The binder, an antibody Fv, covered a largely helical surface of an ABM domain-containing protein from Acinetobacter, together with the adjoining loops and strands.

Target sequence: MVKLSGQLICESEQELNIVIKCLPEHIKLTRQEQGCVSFEVKQSQNPLIWDVHEVFENRQSFENHQRRISGSVWGIKTQHIQRLYEITLD

Starting Fv: VH: QVQLVQSGAEVKKPGASVKVSCKASGYRSNYGPINWMRQAPGQGLEWMGWINIFFEITTYADKFQGRVTFTLDTSISTAYMELSRLRSDDTAVYYCARPYGSPDDDNLDIIWGQGTLVTVSS VL: DVVMTQSPLSLPVTLGQPASISCRSSQSYVHSDGYTLLHWYLQKPGQSPQLLIYEVSNRASGVPDRFSGSGSGTDFTLKISRVEAEDVGVYYCMQRVGNKTTFGQGTKLEIK

A model of the two together, with the target as the first chain:
């Protein structure tokens, strides 16, 4: 199992609006990927901060996910938004 | 304001290696991919592979598998492409490219470096 | 591996007239849910390539609306409604299938 947890940290309302606009499709597509066990991105008590929790079956599934999103609208439009992530391998 | 600046032109002998650098500026985070392409004189574009900056996940085109290595020095926002066992048909302009999406509009872009000419000759 | 075939390879056009470039892939998308990662680039003389169209039909930042993309499956088209002098260069289609990327051979657009 590959587990990713952490935060997506918006620095402005412009960045927040991009996340709100793009996140529903990103969640839908990620949950449809082979090897995606769970994928949760939820706004925290601070509206600019999003709590991220991802679980993939194995390293290959996680890497395939990262390869897909790198060229996606989500990956490109949110690329400047700060990420503080921690990865755990089982 | 966003740009990729590549290292200068190089002349190499067959059998040598070359390492091309690609320095990013104007990006606030190191999230996203860097693609590497090349273009031989008078020829079309050829994709060599890419690296995910944040997780350092690489993908190499089959043609270059075993000869190319992508690396990063995140402390100076620089990506590297090293091609080994050079042949004369490796003579080309080498490009890095990175996607960019401005928060101020709905459009997307791909920012390309200026290119690095590598000449392989005896 | 996916092969991308462009047509024509050379395209002389009169200023102000329309132009059309075809790109055909050897592999069709049958089961992809909403993703066709087919892009169009323009490489002007002496310059690095620049993105024109991403994901079949979306214009990149700063690209004029005289450029449009369309297509599905294995057949894709770039159209220029009115060719201008600044449109001279080589046009490439590119597709990502899985984790690999392939360019077409290029189409050289010239003003005749």
């Amino acid at each position: 199992m590959v587990k990713l947890s952490g935060q997506l940290i918006c620095e402005s309302e412009q960045e927040l609006n991009i996340v709100i606009k793009c996140l529903p499709e990103h969640i839908k597509l990620t949950r449809q990927e082979q090897g995606c066990v769970s994928f949760e991105v939820k706004q925290s008590q601070n509206p600019l901060i999003w709590d991220v929790h991802e679980v993939f079956e194995n390293r290959q599934s996680f890497e395939n996910h990262q390869r897909r999103i790198s060229g996606s609208v989500w990956g490109i439009k949110t690329q400047h938004i700060q990420r503080l992530y921690e990865i755990t391998l089982d | 304001q966003v740009q990729l600046v590549q290292s200068g032109a190089e002349v190499k002998k067959p059998g040598a290696s070359v390492k091309v650098s690609c320095k990013a500026s104007g990006y606030r985070s190191n999230y996203g991919p860097i693609n590497w392409m090349r273009q031989a004189p008078g020829q079309g574009l050829e994709w060599m592979g890419w690296i995910n900056i944040f997780f350092e996940i690489t993908t190499y085109a089959d043609k270059f598998q075993g000869r190319v290595t992508f690396t990063l020095d995140t402390s100076i926002s620089t990506a590297y492409m090293e091609l080994s066992r050079l042949r004369s048909d490796d003579t080309a302009v080498y490009y890095c490219a990175r996607p960019y999406g401005s928060p101020d509009d709905d459009n997307l872009d791909i920012i390309w470096g200026q290119g690095t000419l590598v000449t392989v000759s005896s | 591996d996916v092969v991308m075939t462009q047509s024509p390879l050379s395209l002389p056009v009169t200023l102000g007239q329309p132009a059309s470039i075809s790109c055909r892939s050897s592999q069709s998308y049958v089961h992809s849910d909403g993703y066709t990662l087919l892009h169009w680039y323009l490489q002007k003389p002496g310059q690095s390539p620049q993105l024109l169209i991403y994901e079949v039909s979306n214009r990149a930042s700063g690209v004029p609306d005289r450029f449009s993309g369309s297509g599905s499956g294995t057949d894709f088209t770039l159209k220029i409604s009115r060719v201008e002098a600044e449109d001279v260069g080589v046009y490439y289609c590119m597709q990502r299938v899985g984790n690999k990327t392939t360019f077409g051979q290029g189409t050289k657009l010239e003003i005749k």

All structures and effects on binding were computed, and none was tested experimentally. Binder residues are marked HC (heavy chain) or LC (light chain), and unmarked positions belong to the target. Numbering is sequential along each chain and follows no antibody scheme. Each mutant was compared with the parent sequence, meaning the best design up to that point.

Mutating HC Phe55 to Arg was predicted to weaken binding greatly, and the parent sequence was kept. This CDR-H2 phenylalanine had rested against Leu4, Phe62, Gln66 and Ile87, whereas the mutant could not be placed reliably on the target. The mostly nonpolar patch probably could not accommodate a buried charge.

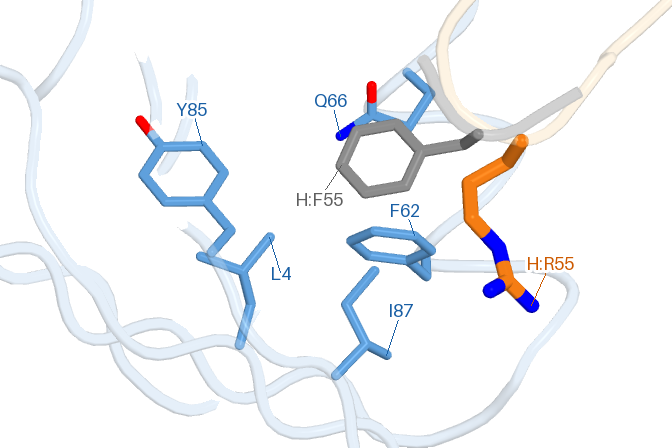
HC Phe55 (gray) to Arg (orange), with target Leu4, Phe62, Gln66, Tyr85 and Ile87 in blue. Dashes in these pictures mark polar contacts in a single prediction; a bond that most other predictions lack is treated as absent in the text.

After HC Leu108 to Tyr, the modeled interface was plausibly more stable, and this mutant became the parent sequence. In CDR-H3, leucine had packed against Ile76 and Lys77, while tyrosine only grazed Gln79. The benefit may have been indirect, since HC Phe55 now reached Tyr85, HC Ser102 met His80 and HC Asp104 met Ile18.

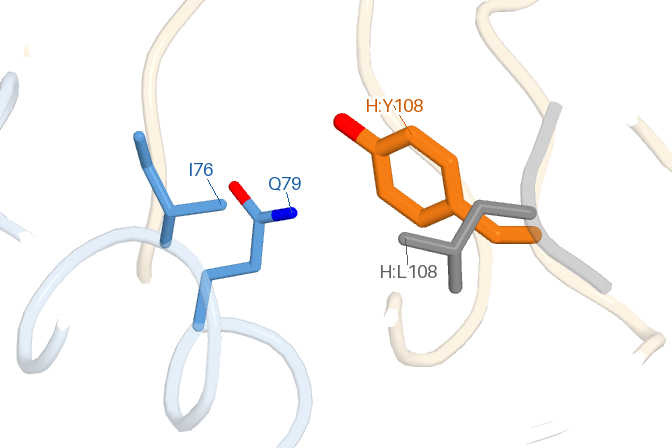
HC Leu108 to Tyr near Ile76 and Gln79, with the earlier binder superimposed on the new pose.

The likely effect of HC Thr58 to Ala was that computed binding became neither stronger nor weaker, so threonine stayed. This CDR-H2 position hydrogen-bonded to Arg67 through its backbone, which alanine could also do. New packing between LC Asp33 and Glu25 brought no evident advantage.

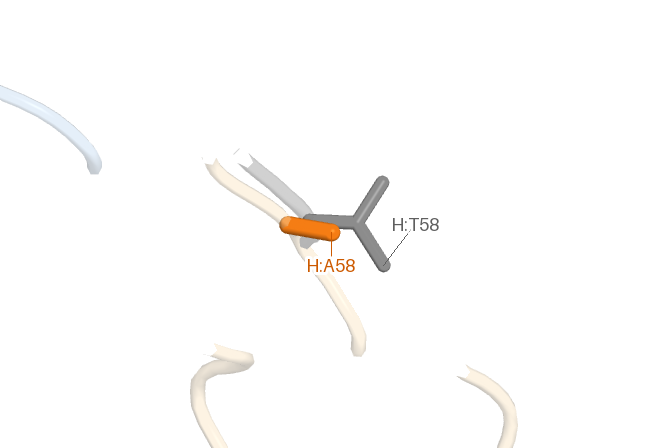
HC Thr58 to Ala, with no target residue near enough to be drawn.

LC Asn99 to Asp appeared beneficial to predicted binding and was carried forward. The CDR-L3 asparagine had only brushed Arg67, but aspartate, similar in size and negatively charged, formed a salt bridge with it. That pairing probably drove the gain. LC Arg96 also acquired a hydrogen bond to the Arg67 backbone and contact with Ser70, while LC Tyr35 left Lys77.

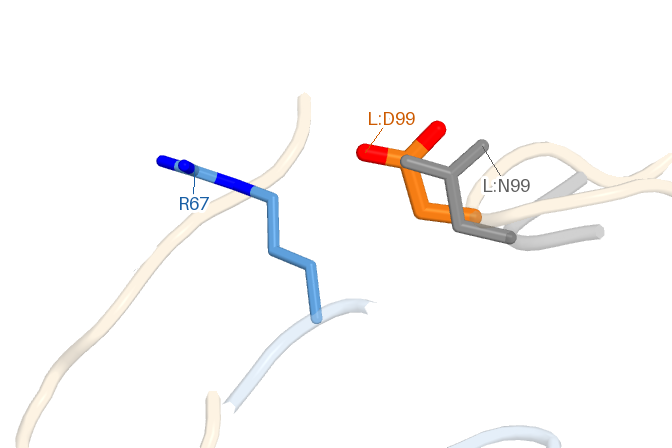
LC Asn99 to Asp beside Arg67.

HC Arg28 to His appeared to impair modeled binding and was set aside. The CDR-H1 arginine had formed salt bridges with Glu11 and Glu15 and a hydrogen bond to the His80 backbone. Histidine, shorter and mostly uncharged, merely skimmed Gln82, suggesting that the acidic patch needed both reach and positive charge. Hydrogen bonds to Gln66 and Arg67 were lost elsewhere, although LC Glu55 gained a salt bridge with Lys77.

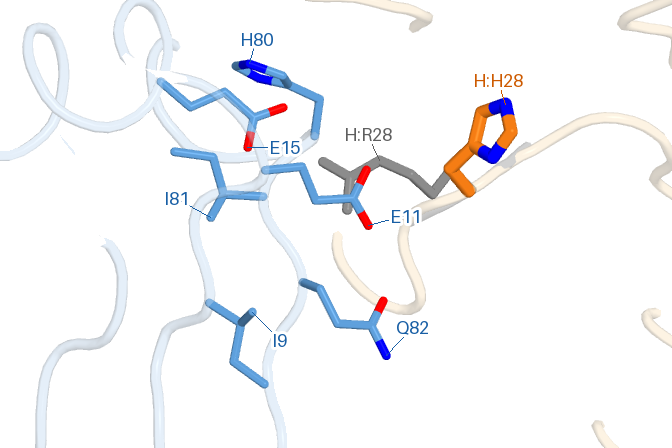
HC Arg28 to His with Ile9, Glu11, Glu15, His80, Ile81 and Gln82.

LC His31 to Asp was annotated as affinity-neutral in the predictions, leaving the parent sequence unchanged. In CDR-L1, histidine had lightly touched Gly71, and aspartate made similarly faint contact with Gly71 and Ser72, neither of which offered a complementary charge. HC Ser102 gained a hydrogen bond to the Lys77 backbone and HC Asp104 a salt bridge with Lys21, without net benefit.

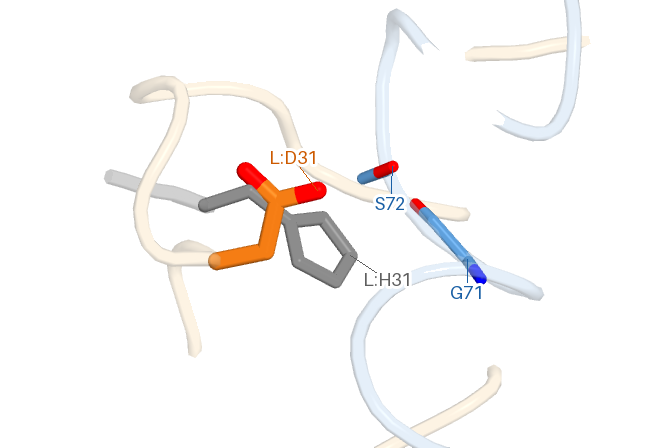
LC His31 to Asp near Gly71 and Ser72.

HC Pro33 to Asn was predicted to strengthen binding and entered the parent sequence. By this stage the CDR-H1 proline had no consistent target contact, and asparagine only just reached Ser70. So small a difference did not explain the gain, though replacing proline may have relaxed the local backbone.

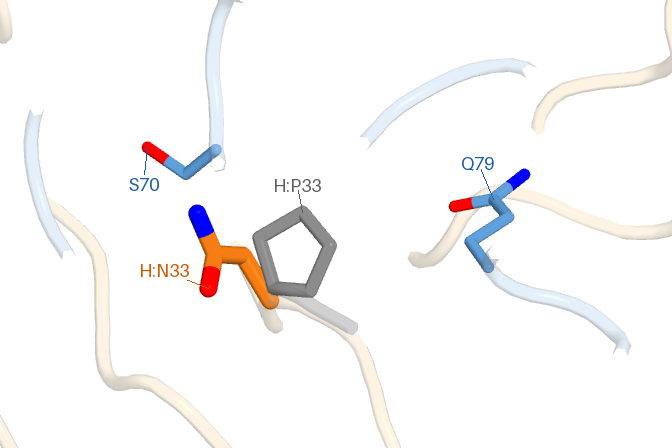
HC Pro33 to Asn with Ser70 and Gln79.

After LC Asp33 to Leu, the computed interface was plausibly less stable, and aspartate was retained. It had packed against Ser72 and Val73 from CDR-L1 and hydrogen-bonded to the Val73 backbone. Leucine, whose side chain cannot form hydrogen bonds, lay against Cys22 and Glu25 instead. Losing this polar anchor may have shifted the binder, as CDR-H3 gave up contacts with Ile76 and Lys77 while others formed at Ser70 and Gln79.

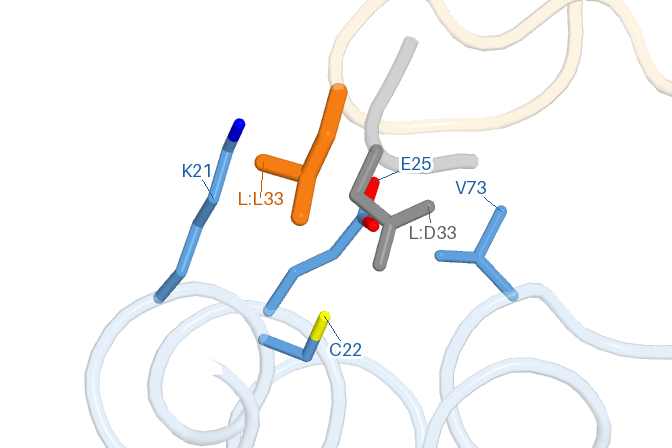
LC Asp33 to Leu with Lys21, Cys22, Glu25 and Val73, the earlier binder superimposed on the new pose.

The likely effect of HC Asn30 to Asp was little change in modeled binding, and the mutation was not kept. The CDR-H1 asparagine had hydrogen-bonded to the Arg83 backbone, whereas aspartate found no lasting partner. New packing elsewhere, against Gln14, Arg67 and Gln79, may have offset the loss.

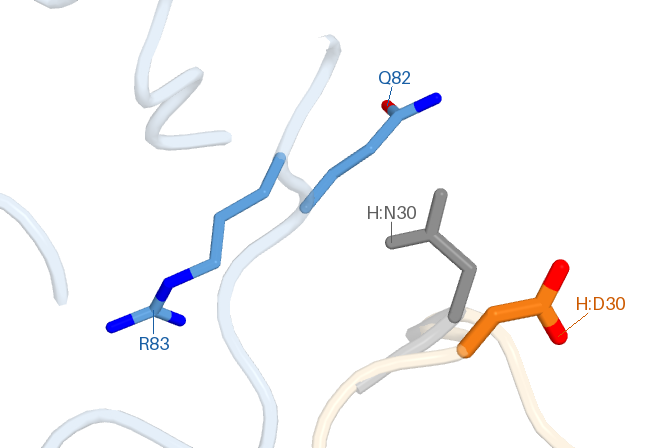
HC Asn30 to Asp near Gln82 and Arg83.

HC Tyr108 to His appeared detrimental to predicted binding, so tyrosine remained. Its light contacts with Ile76 and Gln79 disappeared, as did the hydrogen bonds from HC Gly101 to Gln79 and from LC Arg96 to Arg67. Because tyrosine outperformed both leucine and histidine, its larger side chain may have supported the surrounding loops.

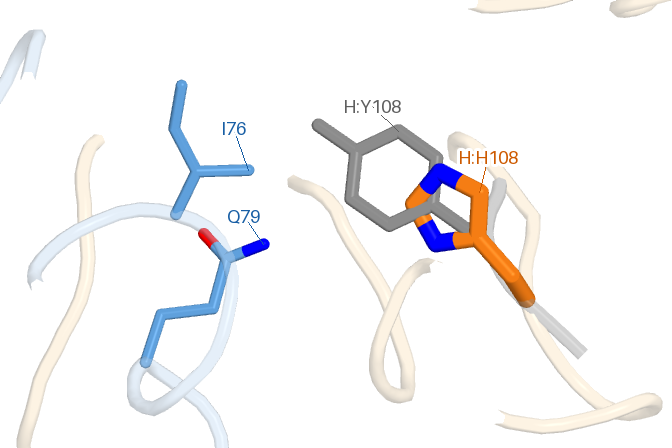
HC Tyr108 to His with Ile76 and Gln79.

HC Ser29 to Leu appeared to impair computed binding and was dropped. The CDR-H1 serine had hydrogen-bonded to the Gln79 backbone and sat against His80. Leucine held no consistent contact, and LC Leu37 also parted from Ile76. A small polar residue probably suited this close approach to the target backbone better than a bulky nonpolar one.

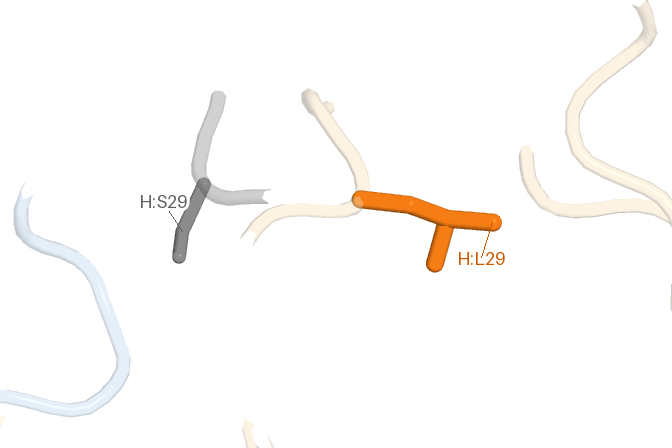
HC Ser29 to Leu, with the earlier binder superimposed on the new pose and no target residue close enough to show.

HC Ser102 to Met was annotated as affinity-reducing in the models and was not adopted. In CDR-H3, serine had packed against His80, and methionine extended this to Gln14, Glu15 and Ile18. However, hydrogen bonds from HC Tyr31 to Gln66, HC Thr59 to Arg67 and HC Gly101 to Gln79 were lost. Fitting the longer side chain may have cost more than it returned, despite new bonds from HC Asn33 to Ser70 and Gln79.

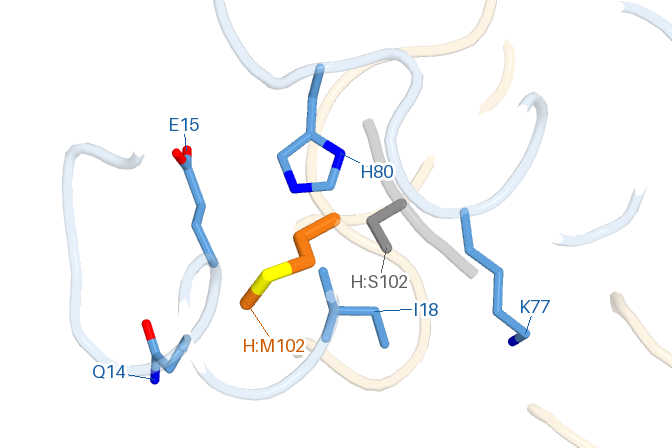
HC Ser102 to Met among Gln14, Glu15, Ile18, Lys77 and His80.

HC Thr58 to Ser was predicted to weaken binding, and the parent sequence stood. The backbone hydrogen bond to Arg67 persisted, but HC Tyr31, HC Thr59 and HC Gly101 lost hydrogen bonds while HC Asn30 and HC Asn33 gained others. Since alanine had been tolerated, neither the local contact nor the loss of threonine's methyl group alone explained the result.

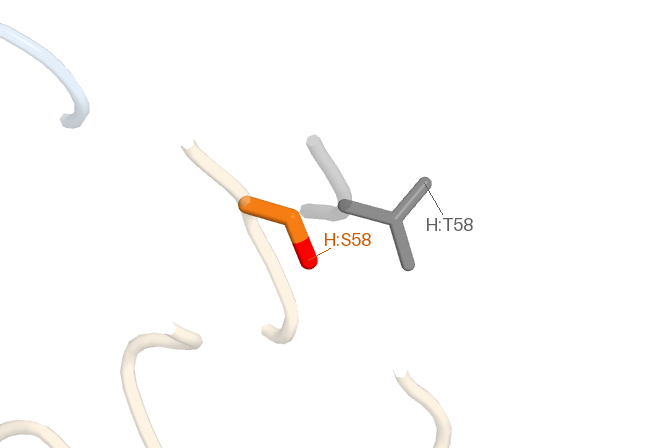
HC Thr58 to Ser, with no target residue near enough to be drawn.

After HC Phe54 to Ile, the modeled interface was plausibly more stable, and the mutant became the parent sequence. Both side chains packed against Tyr85 from CDR-H2, so an aromatic ring seemed unnecessary. The smaller isoleucine may have let the binder settle differently: HC Asp105 gained a hydrogen bond to His80, LC Asp99 packed against Arg67, and HC Tyr31 exchanged its Gln66 hydrogen bond for contact with Gln79.

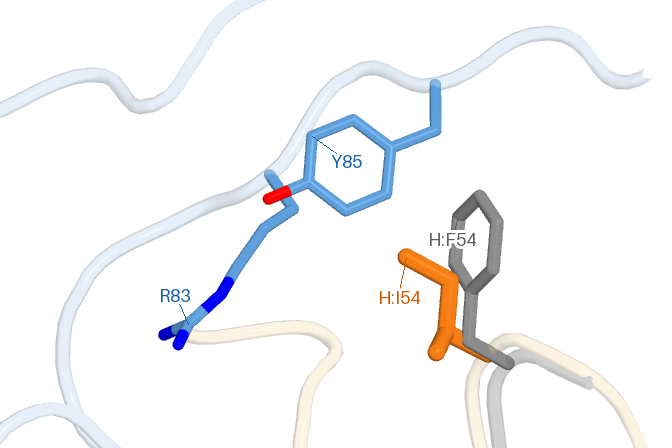
HC Phe54 to Ile beside Arg83 and Tyr85.

The likely effect of HC Asp105 to Ala was that predicted binding stayed about the same, and aspartate was kept. Its hydrogen bond from CDR-H3 to His80 gave way to a glancing contact with Gln14. That bond probably contributed little, as is common when water competes for polar groups.

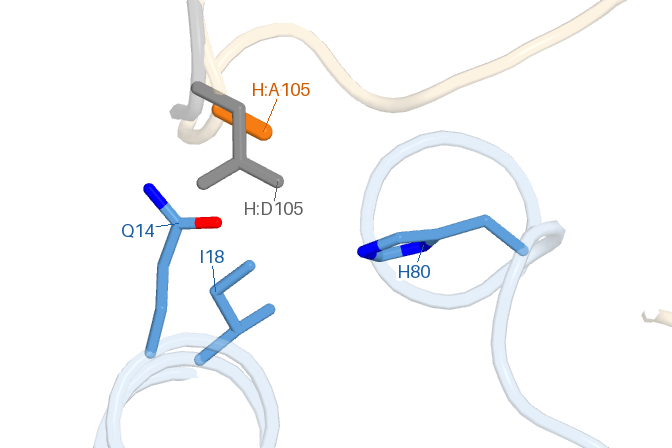
HC Asp105 to Ala with Gln14, Ile18 and His80.

The best design combined HC Pro33 to Asn, HC Phe54 to Ile, HC Leu108 to Tyr and LC Asn99 to Asp. It was predicted to bind far better than the starting Fv, and its interface was modeled with confidence.

Final Fv: VH: QVQLVQSGAEVKKPGASVKVSCKASGYRSNYGNINWMRQAPGQGLEWMGWINIIFEITTYADKFQGRVTFTLDTSISTAYMELSRLRSDDTAVYYCARPYGSPDDDNYDIIWGQGTLVTVSS VL: DVVMTQSPLSLPVTLGQPASISCRSSQSYVHSDGYTLLHWYLQKPGQSPQLLIYEVSNRASGVPDRFSGSGSGTDFTLKISRVEAEDVGVYYCMQRVGDKTTFGQGTKLEIK

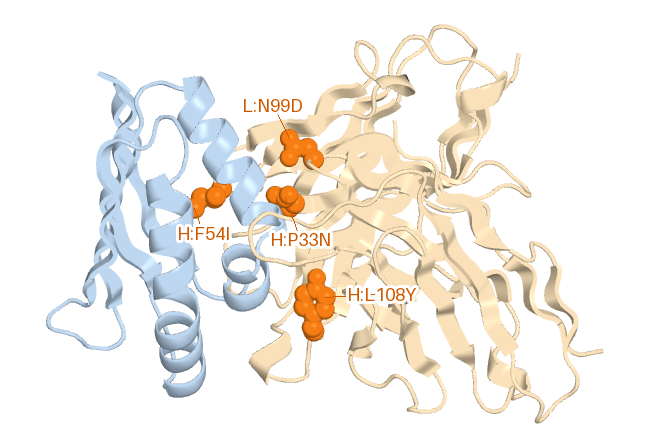
The final complex, with the target in pale blue, the binder in pale orange and side chains that differ from the start as orange spheres.

Overall, the predictions favored nonpolar side chains over the patch formed by Leu4, Phe62, Tyr85 and Ile87, supplied by HC Phe55 and its neighbor HC Ile54. They also favored complementary charges, with the long, basic HC Arg28 at Glu11 and Glu15 and the acidic LC Asp99 at Arg67. Short polar residues, HC Ser29 and LC Asp33, were preferred against the target backbone at Gln79 and Val73, while HC Asn33 and the large aromatic HC Tyr108 seemed to help less directly. The models disfavored arginine in place of HC Phe55 most strongly. They also disfavored histidine in place of HC Arg28 or HC Tyr108, serine in place of HC Thr58, and larger hydrophobic replacements for HC Ser29, HC Ser102 or LC Asp33, even where the new side chain touched more of the target.